The target was the PTS fructose transporter subunit IIB from Enterococcus.

Target sequence: MTKIVAVTACIAGIAHTYMAKANLEKFAKKKGLDIKVETQGAMGIENKLSISDVSEADVVIFAVDTNVSERGRFDGKPILTVGTSEVVKDGEETIDEAIALINK

Starting nanobody, numbered sequentially along the chain: QVQLQESGGGLVQPGGSLRLSCAASGFTFGYYIMSWVRQAPGEGREWVSSIGSGGKYTYYADSVKGRFTIARDNVKNTLYLLMDSLKSDDTAVYYCARVDFTKPGKYDSWGQGTQVTVSS

Backbone model:
């Protein structure tokens, strides 16, 4: 099973962070993919990805408008970086792009 | 009964152009990432290009960027590869392949291939 982990982080407000999370989860599910999404915002990190979550992931999505906290956790993984607005608008294409990154 | 059938290959001079087609049936074509993969004589398979399910996002190997264009028609269930400025190094069998979402780096369906030969 292809495993995706994601981080959403938005400076415009907490709603964009959760909308991006929800859209990633929706389209990963539509394609039968496993996904776990951490959110980072003014209230800190929610649903923080464990060491095993990252180790088992085949690809990482940063759906972010700002720097990712504790980015070193993801060293050595294939990473797709996109803005939160792109994910809210084009969540299915974001999932496709992450899969295409590792399917070469 | 997933079926992928390539066509449009042939013999062409260096600098020439070809358009490959891949007719898809037996599945919901517009749900899948599709790829072109080629195999030259005596070599392993080499990824050429991929296109996202909606056709908006396209990806190319460095060796073909600027010369090849991938496209899809989700109404006609057809994948295309427009090949321009062909070189002898492009000589290969070209396969249409469906990306397997459940296995990273894998394809779950392949066509039988179409031969492209660029004469020296």
């Amino acid at each position: 099973m292809t495993k995706i982990v994601a981080v959403t982080a938005c400076i415009a407000g907490i709603a964009h962070t959760y909308m991006a999370k929800a859209n990633l989860e929706k389209f990963a599910k539509k394609k039968g993919l496993d996904i776990k999404v951490e959110t980072q915002g003014a209230m800190g990190i929610e649903n923080k990805l464990s060491i095993s979550d990252v180790s088992e992931a085949d690809v990482v999505i940063f759906a972010v408008d700002t720097n990712v906290s504790e980015r070193g956790r993801f060293d050595g993984k294939p990473i797709l970086t996109v803005g939160t607005s792109e994910v809210v608008k084009d969540g299915e294409e974001t999932i496709d792009e992450a899969i295409a990154l590792i399917n070469k | 009964q997933v079926q992928l059938q390539e066509s449009g290959g042939g013999l062409v001079q260096p600098g020439g152009s070809l358009r490959l087609s891949c007719a898809a049936s037996g599945f919901t074509f517009g749900y899948y990432i599709m790829s072109w993969v080629r195999q030259a004589p005596g070599e392993g398979r080499e990824w050429v290009s991929s296109i996202g399910s909606g056709g908006k996002y396209t990806y190319y190997a460095d060796s073909v960027k600027g010369r090849f264009t991938i496209a899809r028609d989700n109404v006609k269930n057809t994948l295309y590869l427009l090949m321009d400025s062909l070189k002898s190094d492009d000589t290969a069998v070209y396969y249409c392949a469906r990306v397997d979402f459940t296995k990273p780096g894998k394809y779950d369906s392949w066509g039988q291939g179409t031969q492209v030969t660029v004469s020296s």

All structures and binding effects described here were predicted by computation, and none was measured.

K106->E, in the nanobody's CDR3, gave a predicted loss against the starting design, which served as the baseline. K106 had hydrogen-bonded through its backbone to target N103, and the variant could not be placed reliably on the target. Glutamate has the same backbone groups as lysine, so the charge reversal may have been responsible.

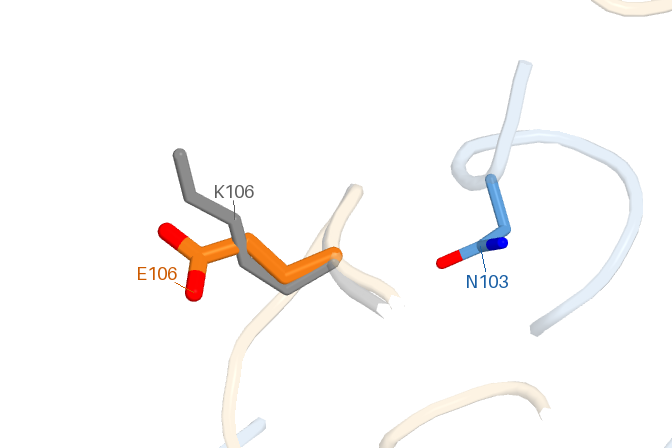
K106->E beside target N103, with the old side chain in gray, the new one in orange and the target in blue. The close-ups each come from a single predicted structure, whose polar contacts are dashed; some don't hold up in repeat predictions, and the text doesn't count them.

P104->K, also in CDR3, underperformed in silico. The proline had rested against target T2 and D58, both in loops. Although a lysine might in principle have paired with that aspartate, no dependable binding geometry emerged.

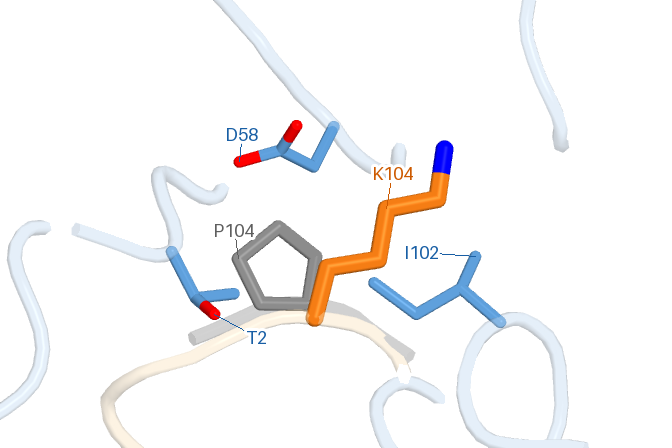
P104->K with target T2, D58 and I102.

With P104->L, the modelled interface deteriorated. Leucine offered target T2 and D58 an uncharged surface, yet the binder's placement was again uncertain. The shared result for lysine and leucine suggested that proline's compact ring, or its restraint of the backbone, mattered here.

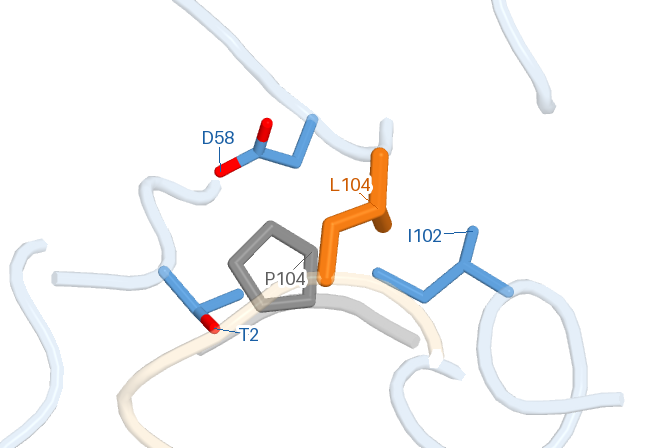
P104->L with target T2, D58 and I102.

I33->L + V99->A + F101->I was expected to reduce affinity. In the baseline, I33 of CDR1 lay against target D96 and I99. In CDR3, V99 touched target N103, while F101 met target K31 and I99 and bonded through its backbone to target T2. The replacements were nonpolar but smaller or differently branched, which may have loosened the fit. No reliable complex emerged, and their effects could not be separated.

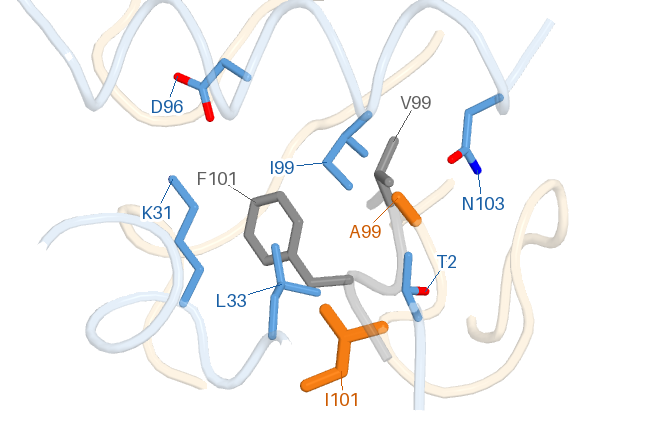
F101->I and V99->A among target T2, K31, L33, D96, I99 and N103.

G105->L brought a predicted loss. This CDR3 glycine had made a backbone hydrogen bond to target N103, and the variant had no well-defined binding mode. Leucine adds bulk and allows fewer backbone angles, either of which could have disturbed the loop.

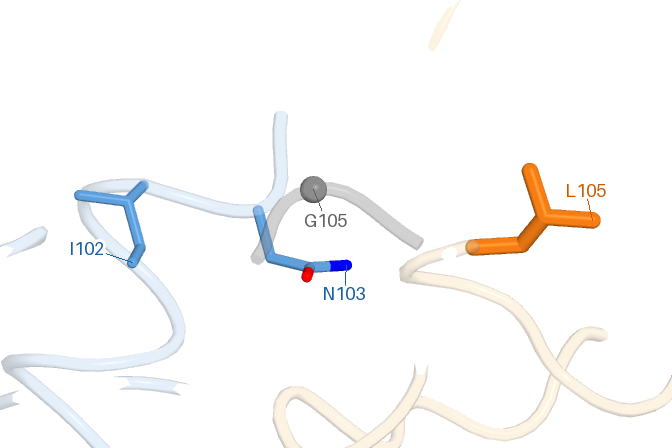
G105->L laid onto the earlier design's pose, near target I102 and N103.

F101->Y was expected to enhance affinity greatly, and the variant became the baseline. Tyrosine kept the ring contacts with target K31 and I99 and the backbone bond to target T2. It also reached target L33 and formed hydrogen bonds to target K31 and D96. The added hydroxyl seemed well suited to a site where nonpolar side chains lay next to charged ones.

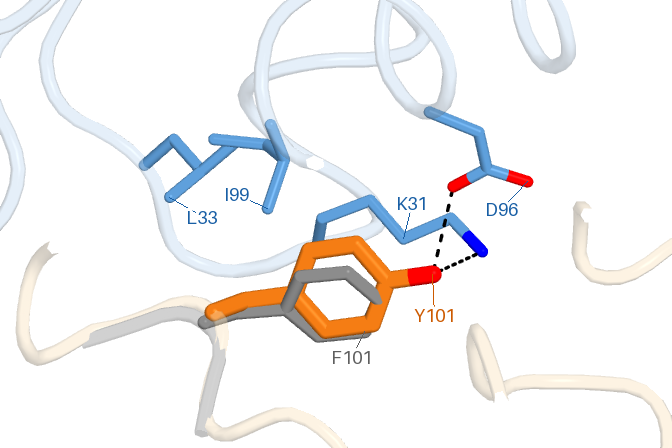
F101->Y among target K31, L33, D96 and I99.

Y59->W + Y101->L + P104->K underperformed by a wide margin in silico. Y59, in CDR2, had lain against target E97 and A100, but the variant's contacts could not be assigned with confidence. Leucine removed the ring and hydroxyl of Y101, and the lysine had already been unfavorable alone in the starting design. Both were plausible causes, and the tryptophan's effect could not be read from this combination.

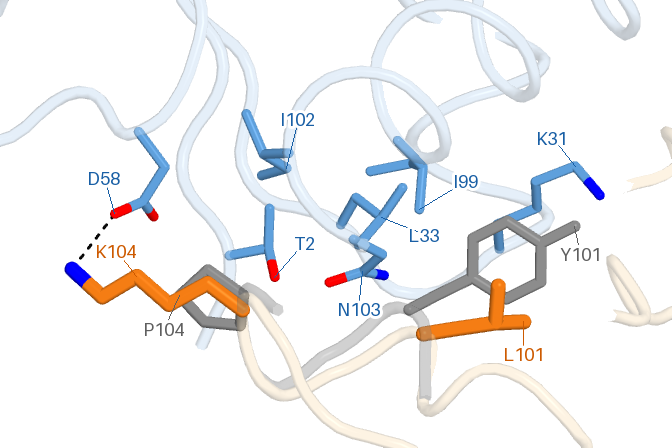
Y101->L and P104->K with target T2, K31, L33, D58, I99, I102 and N103.

Y101->V alone produced a large predicted loss. No trustworthy arrangement of the two proteins remained. Valine's side chain could not replace the hydrogen bonds to target K31 and D96, and was probably too short to fill the space beside target L33 and I99.

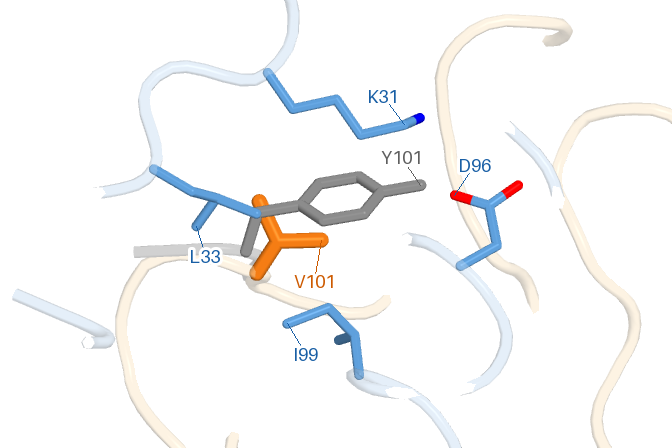
Y101->V among target K31, L33, D96 and I99.

The modelled interface deteriorated with S53->H in CDR2. Serine had bonded to target D96 through both backbone and side chain. Histidine kept those bonds and added close contact with E92, E93 and D96 on the target helix. The contacts therefore did not explain the result, though the ring may have been a tight fit.

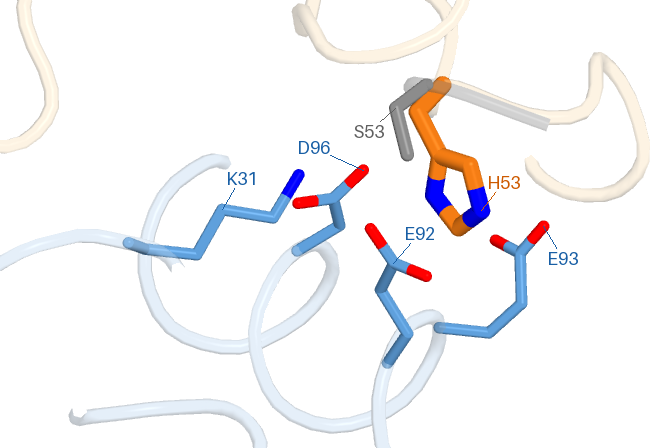
S53->H with target K31, E92, E93 and D96.

Y31->E + Y59->K + P104->L was expected to reduce affinity. In CDR1, E31 kept the backbone bond to target K31 but lacked the tyrosine's packing against target K30 and K31 and its bond to the K30 backbone. K59 only grazed the target where Y59 had covered E97 and A100, and L104 stayed on target D58 while exchanging T2 for I102. Nearby, binder K56 and Y57 gained contacts along the target helix, although Y57 lost its bond to target D90. Giving up two aromatic surfaces and the proline could all have contributed.

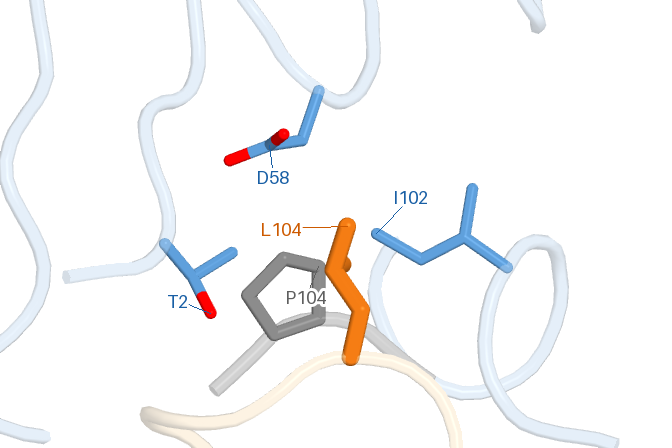
P104->L, one of the variant's mutations, with target T2, D58 and I102.

A large predicted loss followed S50->Y in CDR2. The serine had only brushed target N103, whereas tyrosine pressed against target A100 and K104. Meanwhile, binder V99 lost contact with target N103, and binder Y57 lost its bond to target D90. The ring may have wedged neighboring parts of the interface apart.

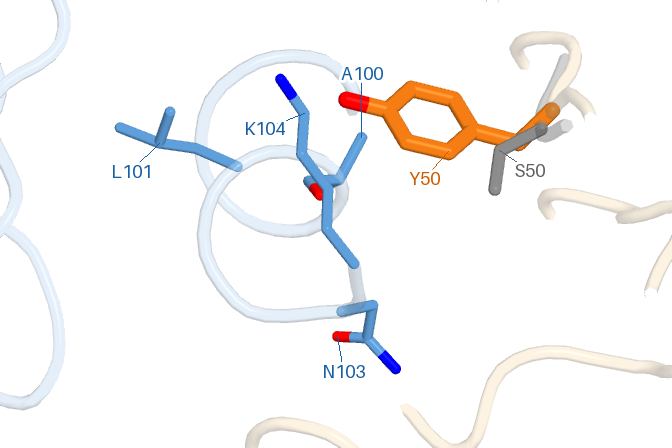
S50->Y with target A100, L101, N103 and K104.

Y59->W by itself outperformed the baseline in silico and was carried forward. Tryptophan retained the contacts with target E97 and A100 and extended to D96, so its broader ring plausibly covered the helix better. This suggested that the earlier combination containing it had suffered from its CDR3 mutations.

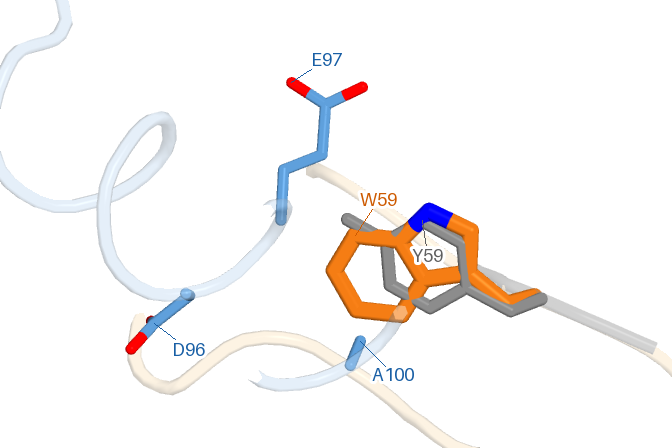
Y59->W against target D96, E97 and A100.

With Y57->S in CDR2, the modelled interface improved, and the mutation joined the baseline. Tyrosine had hydrogen-bonded to target D90 and leaned on target E93, whereas serine hydrogen-bonded directly to E93. A short polar side chain apparently suited this acidic surface, and the bond to D90 was dispensable.

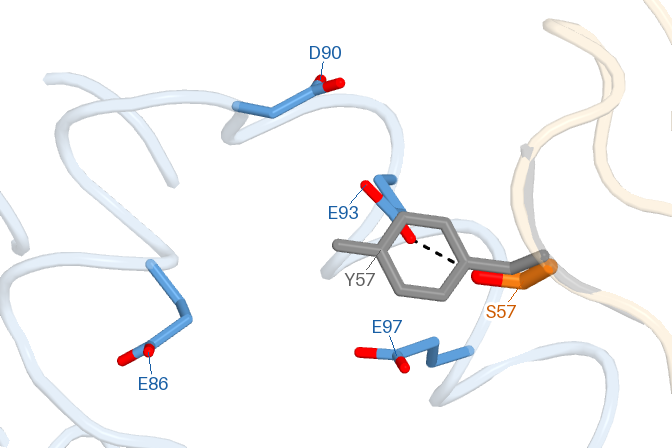
Y57->S with target E86, D90, E93 and E97.

The reversion W59->Y gave a predicted loss, so tryptophan stayed. In this background both rings contacted target E97 and A100, and the identity of their partners did not explain the difference. The preference for tryptophan held without the D96 contact, perhaps because it covered the same residues more fully.

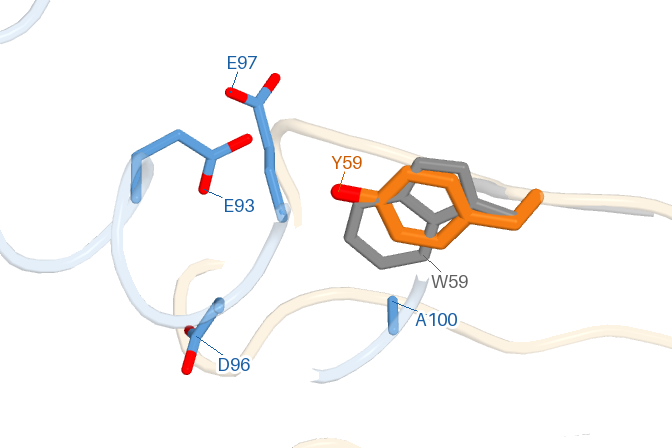
W59->Y with target E93, D96, E97 and A100.

S57->Q + G105->N + Y107->H underperformed in silico. Q57 lay against target E93 and bonded to its backbone, replacing serine's bond to the side chain. In CDR3, N105 traded glycine's backbone bond to target N103 for packing there and a bond to the backbone of target K104. H107 made no lasting contact where Y107 had lightly touched target N103. Farther away, binder Y31 lost its bond to target K30 and its packing against K31, hinting at a wider shift that could not be traced to one mutation.

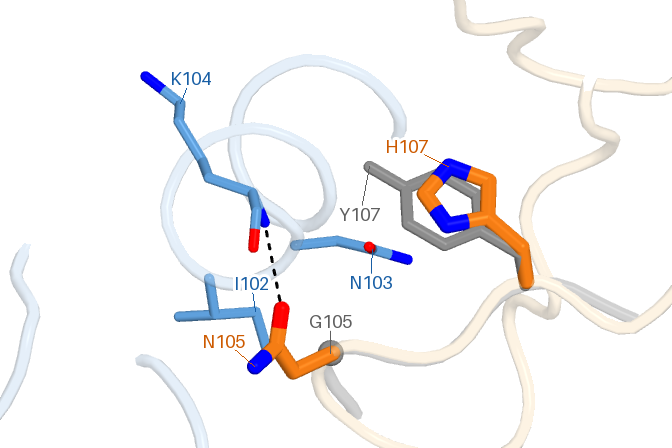
G105->N and Y107->H with target I102, N103 and K104.

S50->L was expected to reduce affinity. Leucine settled against target A100 and N103, where serine had made hardly any contact. Binder Y101 lost its hydrogen bond to target D96, binder T102 moved its backbone pairing from target T2 to M1, and binder S53 gained a bond to target K31. As with tyrosine, extra bulk at position 50 seemed to win local contact at the cost of unsettling CDR3.

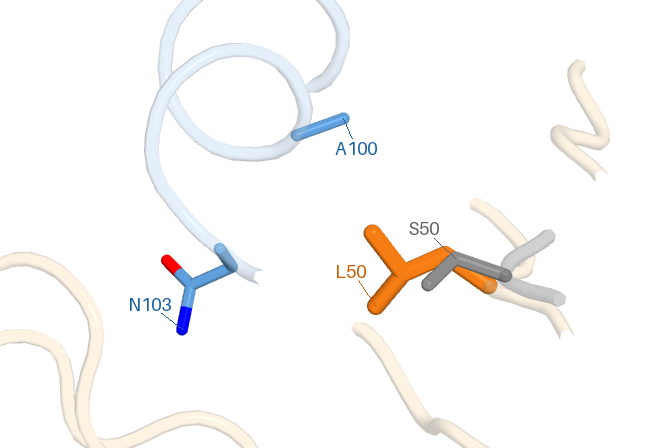
S50->L with target A100 and N103.

Y31->D + G52->T + G54->K yielded a predicted gain and became the baseline. D31 gave up the tyrosine's side-chain contacts for a salt bridge with target K30, keeping the backbone bond to target K31. In CDR2, where the glycines had made little or no contact, T52 hydrogen-bonded to target E93 and fitted against E93 and D96, while K54 formed a salt bridge with target E92. Binder S57 added bonds to target E93 and E97, and binder Y101 lost its bond to target K31. The new pairings apparently outweighed the like charges brought together, binder D31 near target E92 and binder K54 near target K30, but no single mutation could be credited.

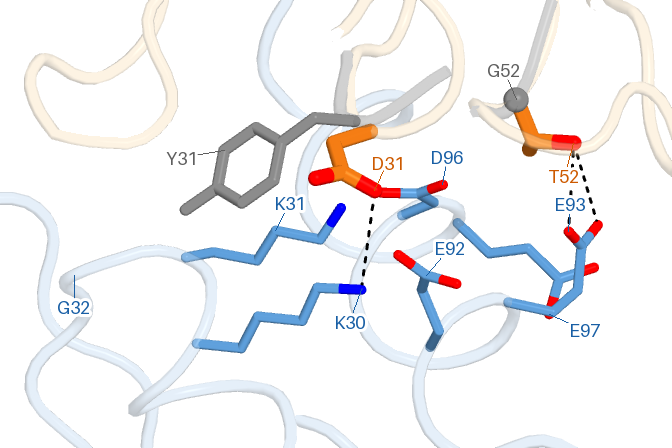
Y31->D and G52->T with target K30, K31, G32, E92, E93, D96 and E97.

With K56->R + V99->L + K103->L, the modelled interface deteriorated. In CDR2, R56 exchanged lysine's salt bridge with target D90 for one with E97 and added bonds to target E93 and T94. In CDR3, L99 still touched target N103, but L103 lost the backbone bond to target T2. Binder S57 lost its bonds to target E93 and T52 its packing there, while binder S53 and K54 gained backbone bonds to that glutamate. Either the rearranged CDR2 or the changes in CDR3 could have been responsible, and the baseline was kept.

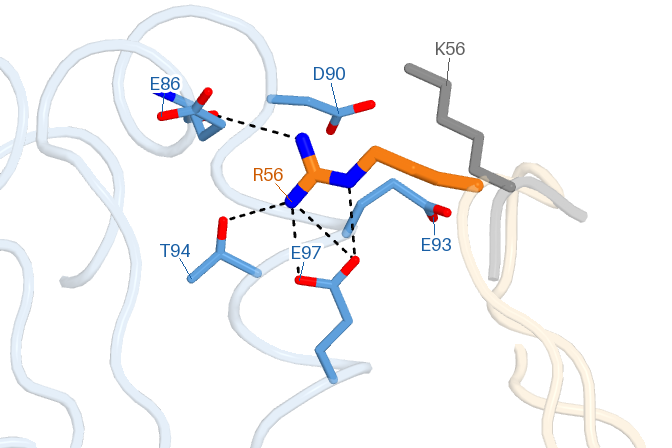
K56->R with target E86, D90, E93, T94 and E97.

The best design overall carried Y31->D + G52->T + G54->K + Y57->S + Y59->W + F101->Y. It far outperformed the starting nanobody in silico, and its interface was predicted with confidence.

Final sequence: QVQLQESGGGLVQPGGSLRLSCAASGFTFGDYIMSWVRQAPGEGREWVSSITSKGKSTWYADSVKGRFTIARDNVKNTLYLLMDSLKSDDTAVYYCARVDYTKPGKYDSWGQGTQVTVSS

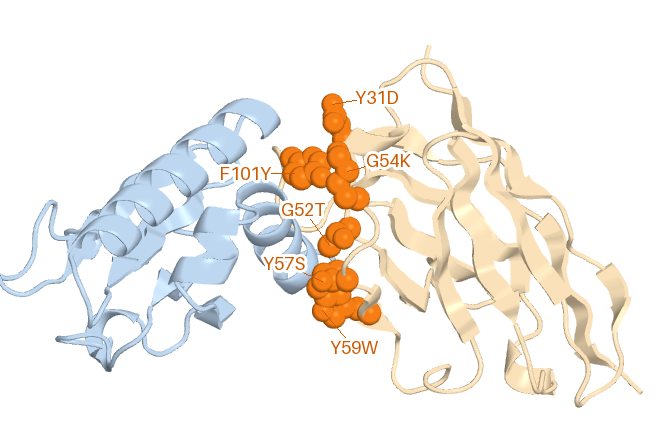
The whole final complex, with the target in pale blue, the binder in pale orange and the side chains that differ from the start as orange spheres.

Against this target, the predictions most clearly favored tyrosine at binder position 101, with its ring against target K31, L33 and I99 and its hydroxyl bonded to D96. Along the target's acidic helix, they favored a broad tryptophan at binder position 59, over E97 and A100, and small hydroxyl side chains at 53 and 57, bonded to D96 and E93 respectively. Binder D31, T52 and K54 were favored as a set, offering opposite charges to target K30 and E92 and a hydrogen bond to E93.

At the target's loops, the modelled interface relied largely on the CDR3 backbone, which bonded to target T2 and N103, and the predictions favored keeping binder P104, G105 and K106. Binder I33, V99 and framework W47 supplied further nonpolar contact, though none was varied alone. The predictions argued against an aliphatic residue at binder position 101, glutamate at 106, replacement of the CDR3 proline or glycine, and bulk at 50 or 53, even where the larger side chain touched more of the target.